Designing a Nanobody Against a HEAT Repeat Protein

The surface covered by this nanobody is a largely helical face of a HEAT repeat domain-containing protein. Aromatic and aliphatic side chains lie at its center, with many acidic residues and two stretches of loop around them.

Target sequence: MNTDKRDELFDRLQHWFGDSEAANWNEYTTEQVAKGVLGAFTPTQWQRLGETLLSRPEYWQQRCAVSLGELRTPPAIALLKRLLADSPYLDVRIMAIYELDWAEAAIEQRYAPCIQEVMDNLCAEDIEPELHSLLNKAESARL

Starting nanobody: DVQLQASGGGSVQAGGSLRLSCVASQNISRFIILGWYRQVPGSQRERVALIFAGRTKLAGSVEGRFTISRDNAKNSIYLQMNNLKPEDSAVYYCRAYLGQTYWGQGTQVTVSS

Structure prediction before any mutation:
């Protein structure tokens, strides 16, 4: 199998996420992308996703974040951490925290400052338990 | 500048059902978090259900009995509550988050034994 077949799967990911924020997104599409597309990614395709993810539009990053959280594999968790730390969109960073907490992912102490930064940009009433939980886990981490 | 109007509360006997509705003044597909919360006098408001970027989460105490859904065409979210128990009695509030939180005015649910 050549690289054109693997690029075909990446093209399918891009077709699922679309090119417009107007498209509907739901639990069914999330599960289909997570299990049917991302779950079949090779290391090269994961690397390609990681190299381009942060430059994608906000709706694309949001759809990716929820799909990564549904999949919960080590490469998916790694990219959720990238979104948490480096996404230019506050809402994507918030989504990454929820998905990491729901996945019960281990999280390194170095992420505590960026979780705190997200929380500092929210009113107290908007800080849901998932944000506190992940922050506490990061702060308590030895690694 | 976002208004949420909740309705559908009422009184039912244990084992009964109710369907709550919440109508938004703007397109609900814009919000990353939509949800239902409930509060009993003297207690903190607790989260019951979320729609989060196209997936749903339910509190453990209502899982299997409640379903959250949305209808984008009607700018509405719903909470279908089945097999109601007296401990489900509360004021139910809908919530939408887009950069900040917006709350509905609440609708009373009373479940008698």
């Amino acid at each position: 199998m050549n690289t054109d077949k693997r690029d075909e799967l990446f093209d399918r990911l891009q077709h699922w996420f679309g090119d417009s924020e107007a498209a509907n997104w739901n639990e069914y599409t999330t599960e289909q992308v997570a299990k049917g597309v991302l779950g079949a990614f090779t290391p090269t395709q994961w690397q390609r996703l990681g190299e381009t993810l942060l430059s994608r539009p906000e709706y694309w990053q949001q759809r990716c974040a929820v799909s990564l959280g549904e999949l919960r594999t080590p490469p998916a968790i790694a990219l959720l951490k990238r979104l948490l730390a480096d996404s230019p969109y506050l809402d994507v960073r918030i989504m990454a925290i929820y998905e990491l907490d729901w996945a019960e992912a281990a999280i390194e102490q170095r992420y505590a400052p960026c979780i705190q930064e997200v929380m500092d940009n929210l009113c107290a009433e908007d800080i849901e338990p998932e944000l506190h939980s992940l922050l506490n886990k990061a702060e308590s981490a030895r690694l | 500048d976002v208004q949420l109007q909740a309705s559908g509360g009422g009184s039912v006997q244990a084992g009964g059902s109710l369907r709550l509705s919440c109508v938004a003044s703007q397109n609900i597909s814009r919000f990353i978090i939509l949800g239902w919360y409930r509060q009993v006098p003297g207690s903190q408001r607790e989260r019951v259900a979320l729609i989060f970027a196209g997936r749903t989460k339910l509190a453990g105490s209502v899982e299997g009995r409640f379903t959250i859904s949305r209808d984008n065409a009607k700018n509405s979210i719903y909470l279908q509550m089945n097999n109601l128990k007296p401990e489900d009695s509360a004021v139910y509030y809908c919530r939408a988050y887009l950069g900040q939180t917006y709350w509905g005015q609440g609708t009373q649910v009373t479940v008698s034994s």

Nothing here was measured in a laboratory: the structures and the verdict on each variant all come from computational prediction. Residues are numbered sequentially along each chain, not by an antibody scheme. Changes are always in the binder, and each variant is built on the best design so far, initially the starting nanobody.

Variant 1. F52W, A53L and R55I alter CDR2. F52 rests against target M95, Y98, E99 and W102, A53 makes only glancing contacts, and R55 forms salt bridges with target E70 and E99. The predicted hold on the target is far looser than that of the best design so far. W52 and L53 both find additional contacts, but I55 only leans on target W102, and binder G54 and T56 lose hydrogen bonds to target E27. Extra packing probably cannot repay the lost polar contacts.

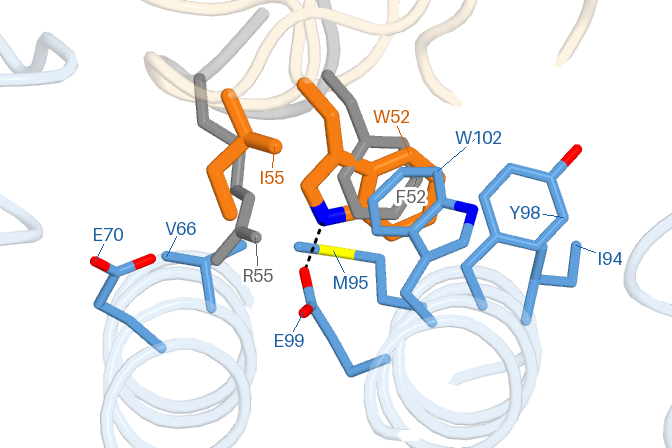
F52W and R55I near target E70, M95, Y98, E99 and W102, with old side chains in gray, new ones in orange and target residues in blue. Each close-up shows one of several predicted models, with close polar atoms joined by dashes; the text goes by what most predictions agree on, which may be fewer bonds.

Variant 2. F52M and K57L in CDR2 accompany T101K in CDR3. F52 lies on the patch around target Y98, K57 touches target W102 near the like-charged target R72, and T101 hydrogen-bonds to target D126. The changes are predicted to destabilize the complex greatly. M52 and L57 keep the old packing partners, and K101 bonds to the backbone of target D126. However, the binder shifts, and its Y97 leaves target L122 and D126, which may outweigh any relief of charge repulsion.

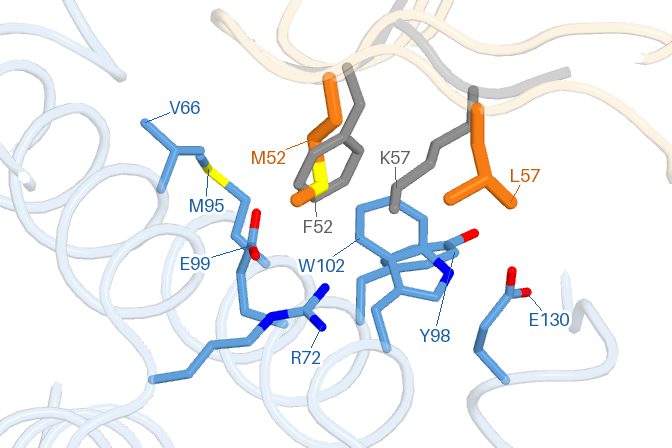
F52M and K57L near target R72, M95, Y98, E99 and W102.

Variant 3. F52Y adds a hydroxyl to the ring beside target M95 and E99. It comes with L98N, at a residue that grazes target D91, and T101M, at one that hydrogen-bonds to target D126. Together they severely impair modelled binding. Y52 gains hydrogen bonds to target E99 and the M95 backbone, N98 has no lasting contact, and M101 merely packs against target D126. The lost bond there may contribute, but the contacts do not readily explain so large a drop.

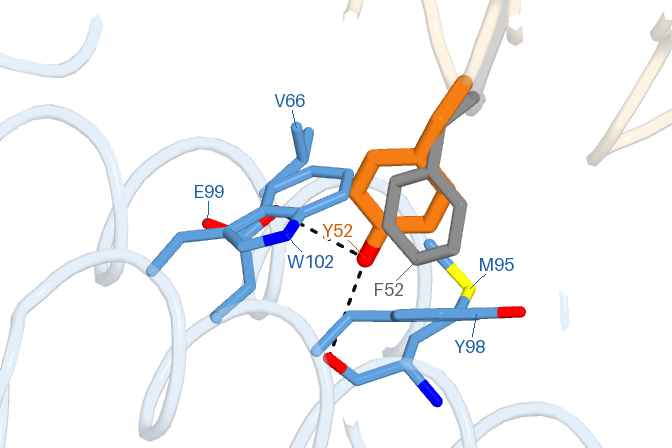
F52Y among target V66, M95, Y98, E99 and W102.

Variant 4. F52D, G54M and Y97Q replace the ring on the central patch, a glycine bonded backbone to backbone with target E27, and a CDR3 tyrosine lying on target I94, L122 and D126. Relative to the best design so far, predicted binding deteriorates sharply. D52 packs only on target W102 and brings negative charge near target E99. M54 touches target E27 and T30 without the backbone bond, and Q97 scarcely reaches the surface. Repulsion and lost aromatic packing are plausible causes.

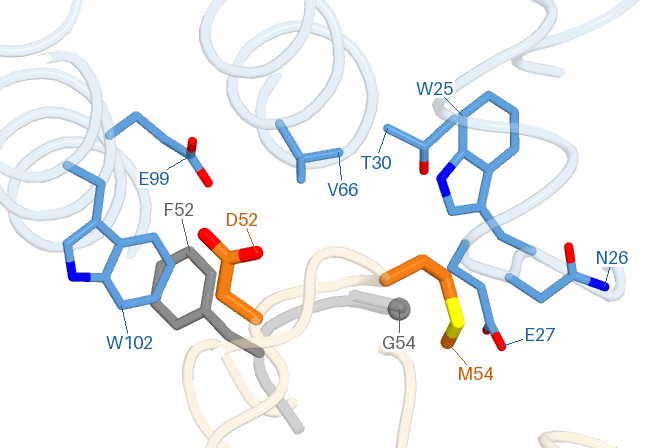
G54M and F52D near target E27, T30, E99 and W102.

Variant 5. L50Q changes a CDR2 residue that packs against target W102, and T101S trims the hydrogen-bond partner of target D126. Predicted affinity is similar, and the starting design is retained. Q50 exchanges its packing for a hydrogen bond to target E128, while S101 preserves the bond to target D126. Serine keeps the hydroxyl, so the threonine methyl may be dispensable.

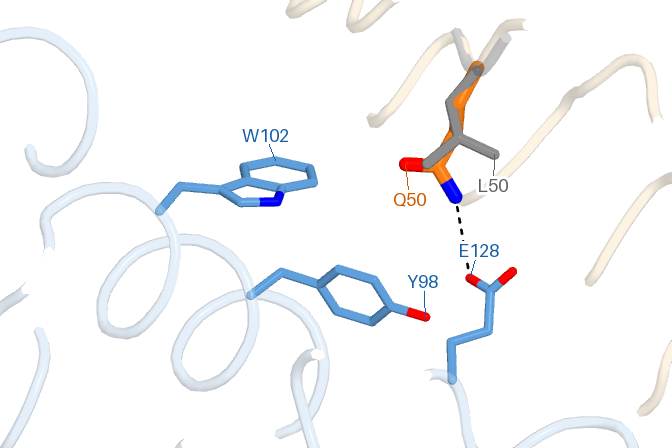
L50Q near target Y98, W102 and E128.

Variant 6. G54A and T56I change two CDR2 residues that both hydrogen-bond to target E27. Judged against the best design so far, the modelled hold is looser. A54 only packs against that glutamate, I56 makes no stable contact, and binder N72 loses its bond to target N24. Isoleucine has no hydroxyl to offer a carboxylate, and this edge of the interface probably suffers from losing several hydrogen bonds at once.

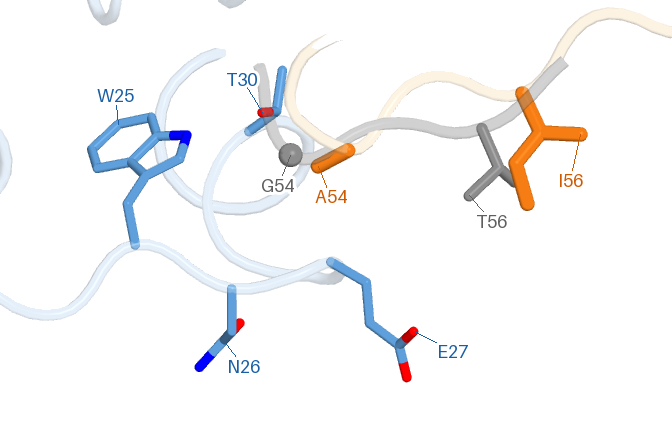
G54A and T56I beside target W25, N26, E27 and T30.

Variant 7. F52L, R55K and Y97R change the ring on the central patch, the arginine paired with target E70 and E99, and the tyrosine on target I94, L122 and D126. The combination is predicted to stabilize the complex and becomes the best design so far. L52 keeps all four packing partners, and K55 keeps both salt bridges. R97 forms a salt bridge with target D91, to which the backbone of binder G99 now also bonds. Positive charge suits this acidic surface, although no single change can be credited.

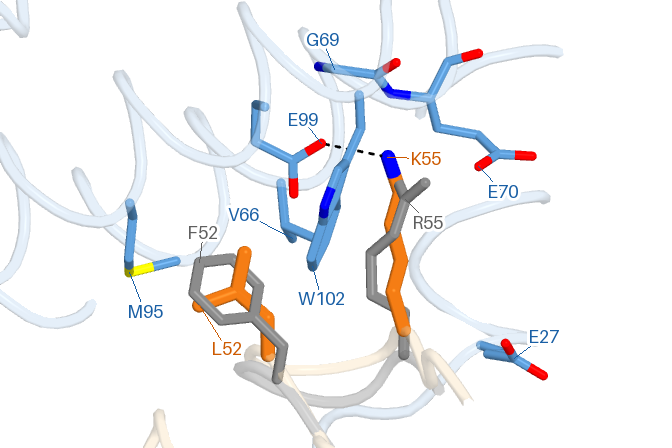
R55K and F52L near target V66, E70, M95, E99 and W102.

Variant 8. S29T alters a CDR1 residue touching target A22, and G54A again replaces the glycine bonded to target E27. Predicted binding improves, and both changes are carried forward. T29 only brushes the target loop, and A54 settles against target N26. Binder R30 gains packing on target Y59, and I32 on target I94, so a better seating of CDR1 may be responsible. Since G54A also appears in variant 6, its effect seems to depend on context or to be outweighed by accompanying changes.

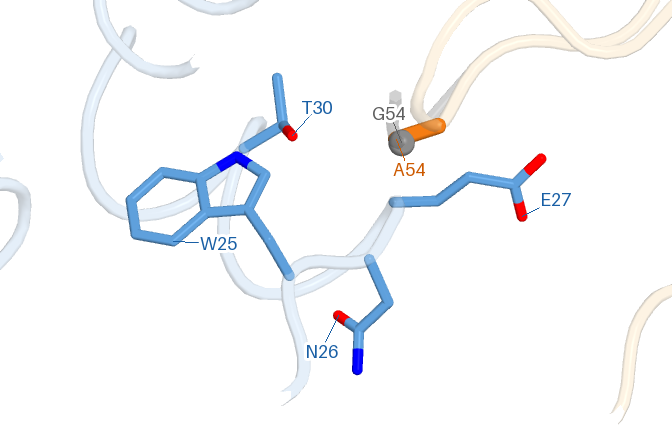
G54A beside target W25, N26, E27 and T30.

Variant 9. T29Y, A54T and R97Y replace a threonine skimming target A22 to N24, an alanine on target N26, and the arginine paired with target D91. Relative to variant 8, computed binding deteriorates. Y29 packs on target E21 and A22, while T54 touches target W25 to E27 and hydrogen-bonds to target T30. Y97 recovers its original packing without the salt bridge, and binder R30 leaves target E21 and Y59. These losses probably outweigh the added contacts.

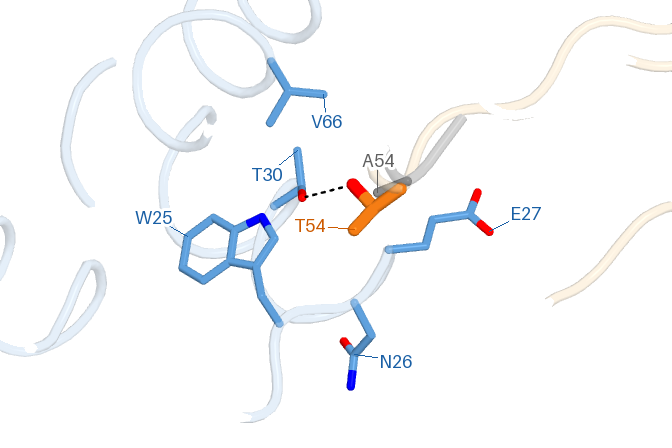
A54T near target W25, N26, E27 and T30.

Variant 10. I32L in CDR1 joins L98G and G99P in CDR3. I32 packs on target Q62, D91, I94 and M95, L98 grazes target D91, and the G99 backbone bonds to that same aspartate. Predicted affinity is much lower. L32 loses target Q62, neither G98 nor P99 keeps a stable contact, and binder R30 loses its packing. Proline lacks a backbone NH to donate and restricts the chain, so it may disturb the shape of CDR3.

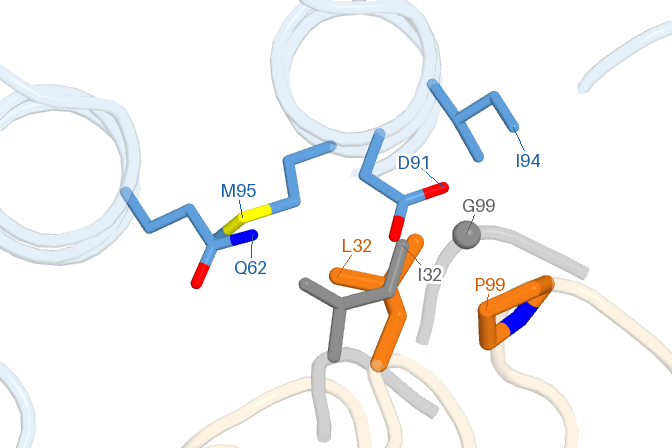
I32L and G99P near target Q62, D91, I94 and M95.

Variant 11. T29S and L52F restore two starting residues, alongside A53N. T29 lightly touches the target loop, L52 packs on target Y98, E99 and W102, and A53 on target V66. The predicted hold is looser than that of the best design so far. F52 reaches more residues and N53 hydrogen-bonds to target T30, but S29 loses contact and binder R30 again leaves target E21 and Y59. Added bulk in CDR2 may unsettle CDR1, though the reversal at position 29 could also be responsible.

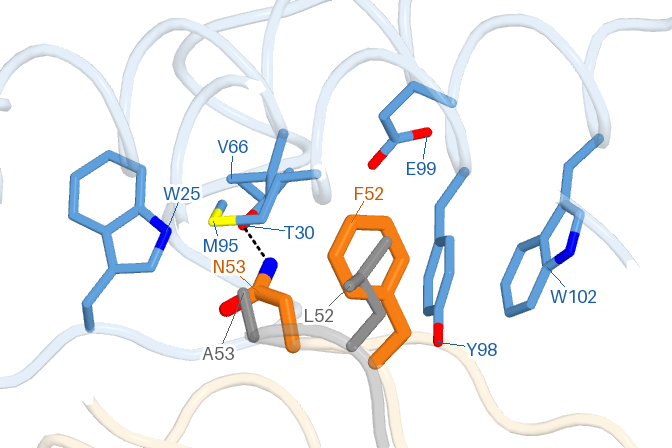
L52F and A53N near target T30, V66, M95, Y98, E99 and W102.

Variant 12. I33L, R95I and G99A change a CDR1 contact with target Y98, a CDR3 arginine bridging target D126 and E128, and the glycine bonded to target D91. In the model, they strongly destabilize the complex. L33 still packs on target Y98, but I95 and A99 make no lasting contact. Removing two salt bridges and a backbone hydrogen bond is the likely cost.

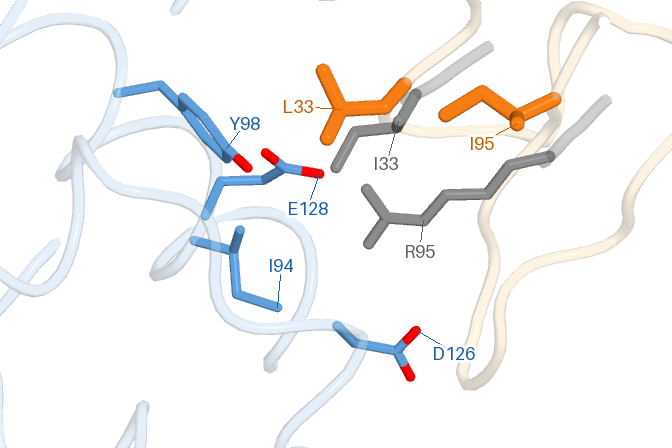
I33L and R95I near target I94, Y98, D126 and E128.

Variant 13. T29V, L50T and G99F alter the light contact with the target loop, a leucine on target Y98 and W102, and the glycine bonded to target D91. They are predicted to impair binding severely. V29 remains peripheral, T50 loses target Y98, and F99 keeps the backbone bond. Binder N72 lets go of target N24, and R97 of target I94. These modest losses explain the result only partly; binder position 99 may need the conformational freedom of glycine.

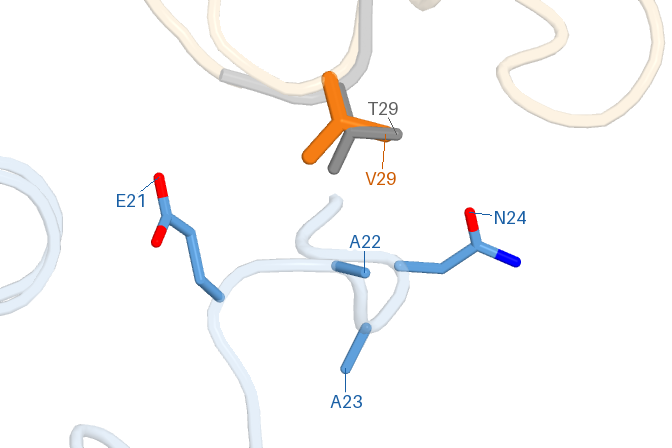
T29V beside target E21, A22, A23 and N24.

Variant 14. L52I changes the branching of the residue on target Y98, E99 and W102, and R95N replaces the partner of target D126 and E128. Computed binding deteriorates greatly relative to the best design so far. I52 trades target E99 for M95, while the short, neutral N95 makes no stable contact. As in variant 12, the lost salt bridges are the leading suspect, although neither variant isolates them.

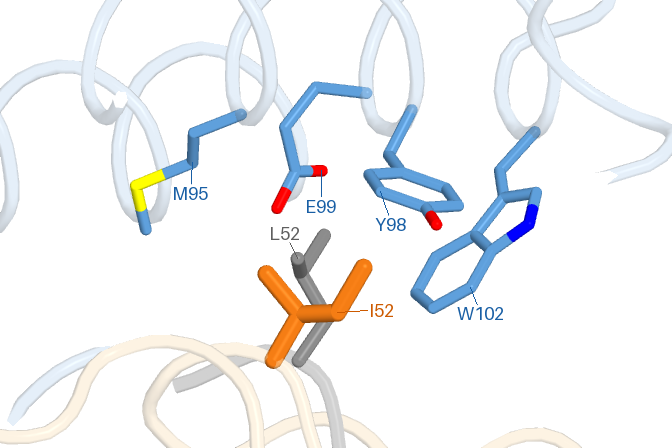
L52I among target M95, Y98, E99 and W102.

Variant 15. A53G, A54T and K55H change consecutive CDR2 residues. A53 packs on target V66, A54 on target N26, and K55 forms salt bridges with target E70 and E99. Predicted affinity is higher, and all three changes are kept. G53 makes little contact, T54 packs on target W25 to E27 and bonds to target T30, and H55 hydrogen-bonds to both glutamates. Binder L52 regains target M95. Glycine may let its neighbors settle more closely, since T54 makes the same contacts in variant 9 without an overall gain.

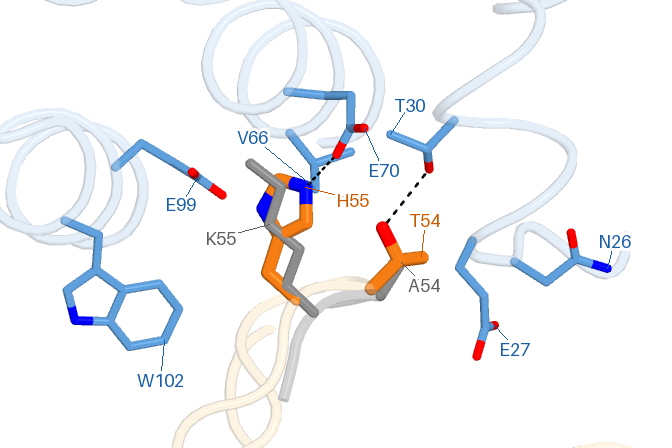
K55H and A54T near target N26, E27, T30, E70, E99 and W102.

Variant 15 is the best design overall. It differs from the start by S29T, F52L, A53G, G54T, R55H and Y97R, and is predicted to bind far better, with a confidently modelled interface.

Final nanobody: DVQLQASGGGSVQAGGSLRLSCVASQNITRFIILGWYRQVPGSQRERVALILGTHTKLAGSVEGRFTISRDNAKNSIYLQMNNLKPEDSAVYYCRARLGQTYWGQGTQVTVSS

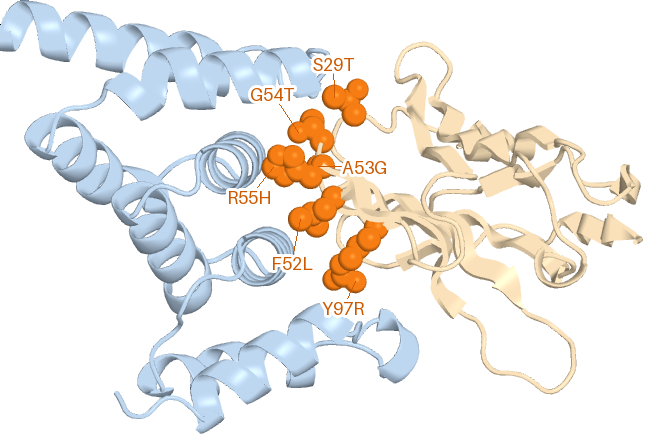
The final complex, with the target in pale blue, the binder in pale orange and side chains that differ from the start as orange spheres.

The predictions favor a binder with a hydrophobic center and a polar, largely positive rim, though preferences at individual positions remain inferences from grouped changes. At the center, binder I32, I33, L50 and L52 cover target I94, M95, Y98 and W102. Leucine is the best supported choice at position 52, and position 50 tolerates glutamine alongside T101S.

Around the rim, the models favor arginines at binder positions 47, 95 and 97, facing target D91, D126, E128 and E130, and binder R30 against target E21 and Y59. Binder position 55 suits a donor that reaches target E70 and E99, whether charged or not. A small hydroxyl side chain fits at 101, threonine at 29, and glycine followed by threonine at 53 and 54.

The predictions argue against acidic or bulkier residues at binder position 52, hydrophobic replacements at 55 or 56, removing the charge at 95, and replacing G99. Additional contacts at one position are a poor guide when established ones elsewhere are lost.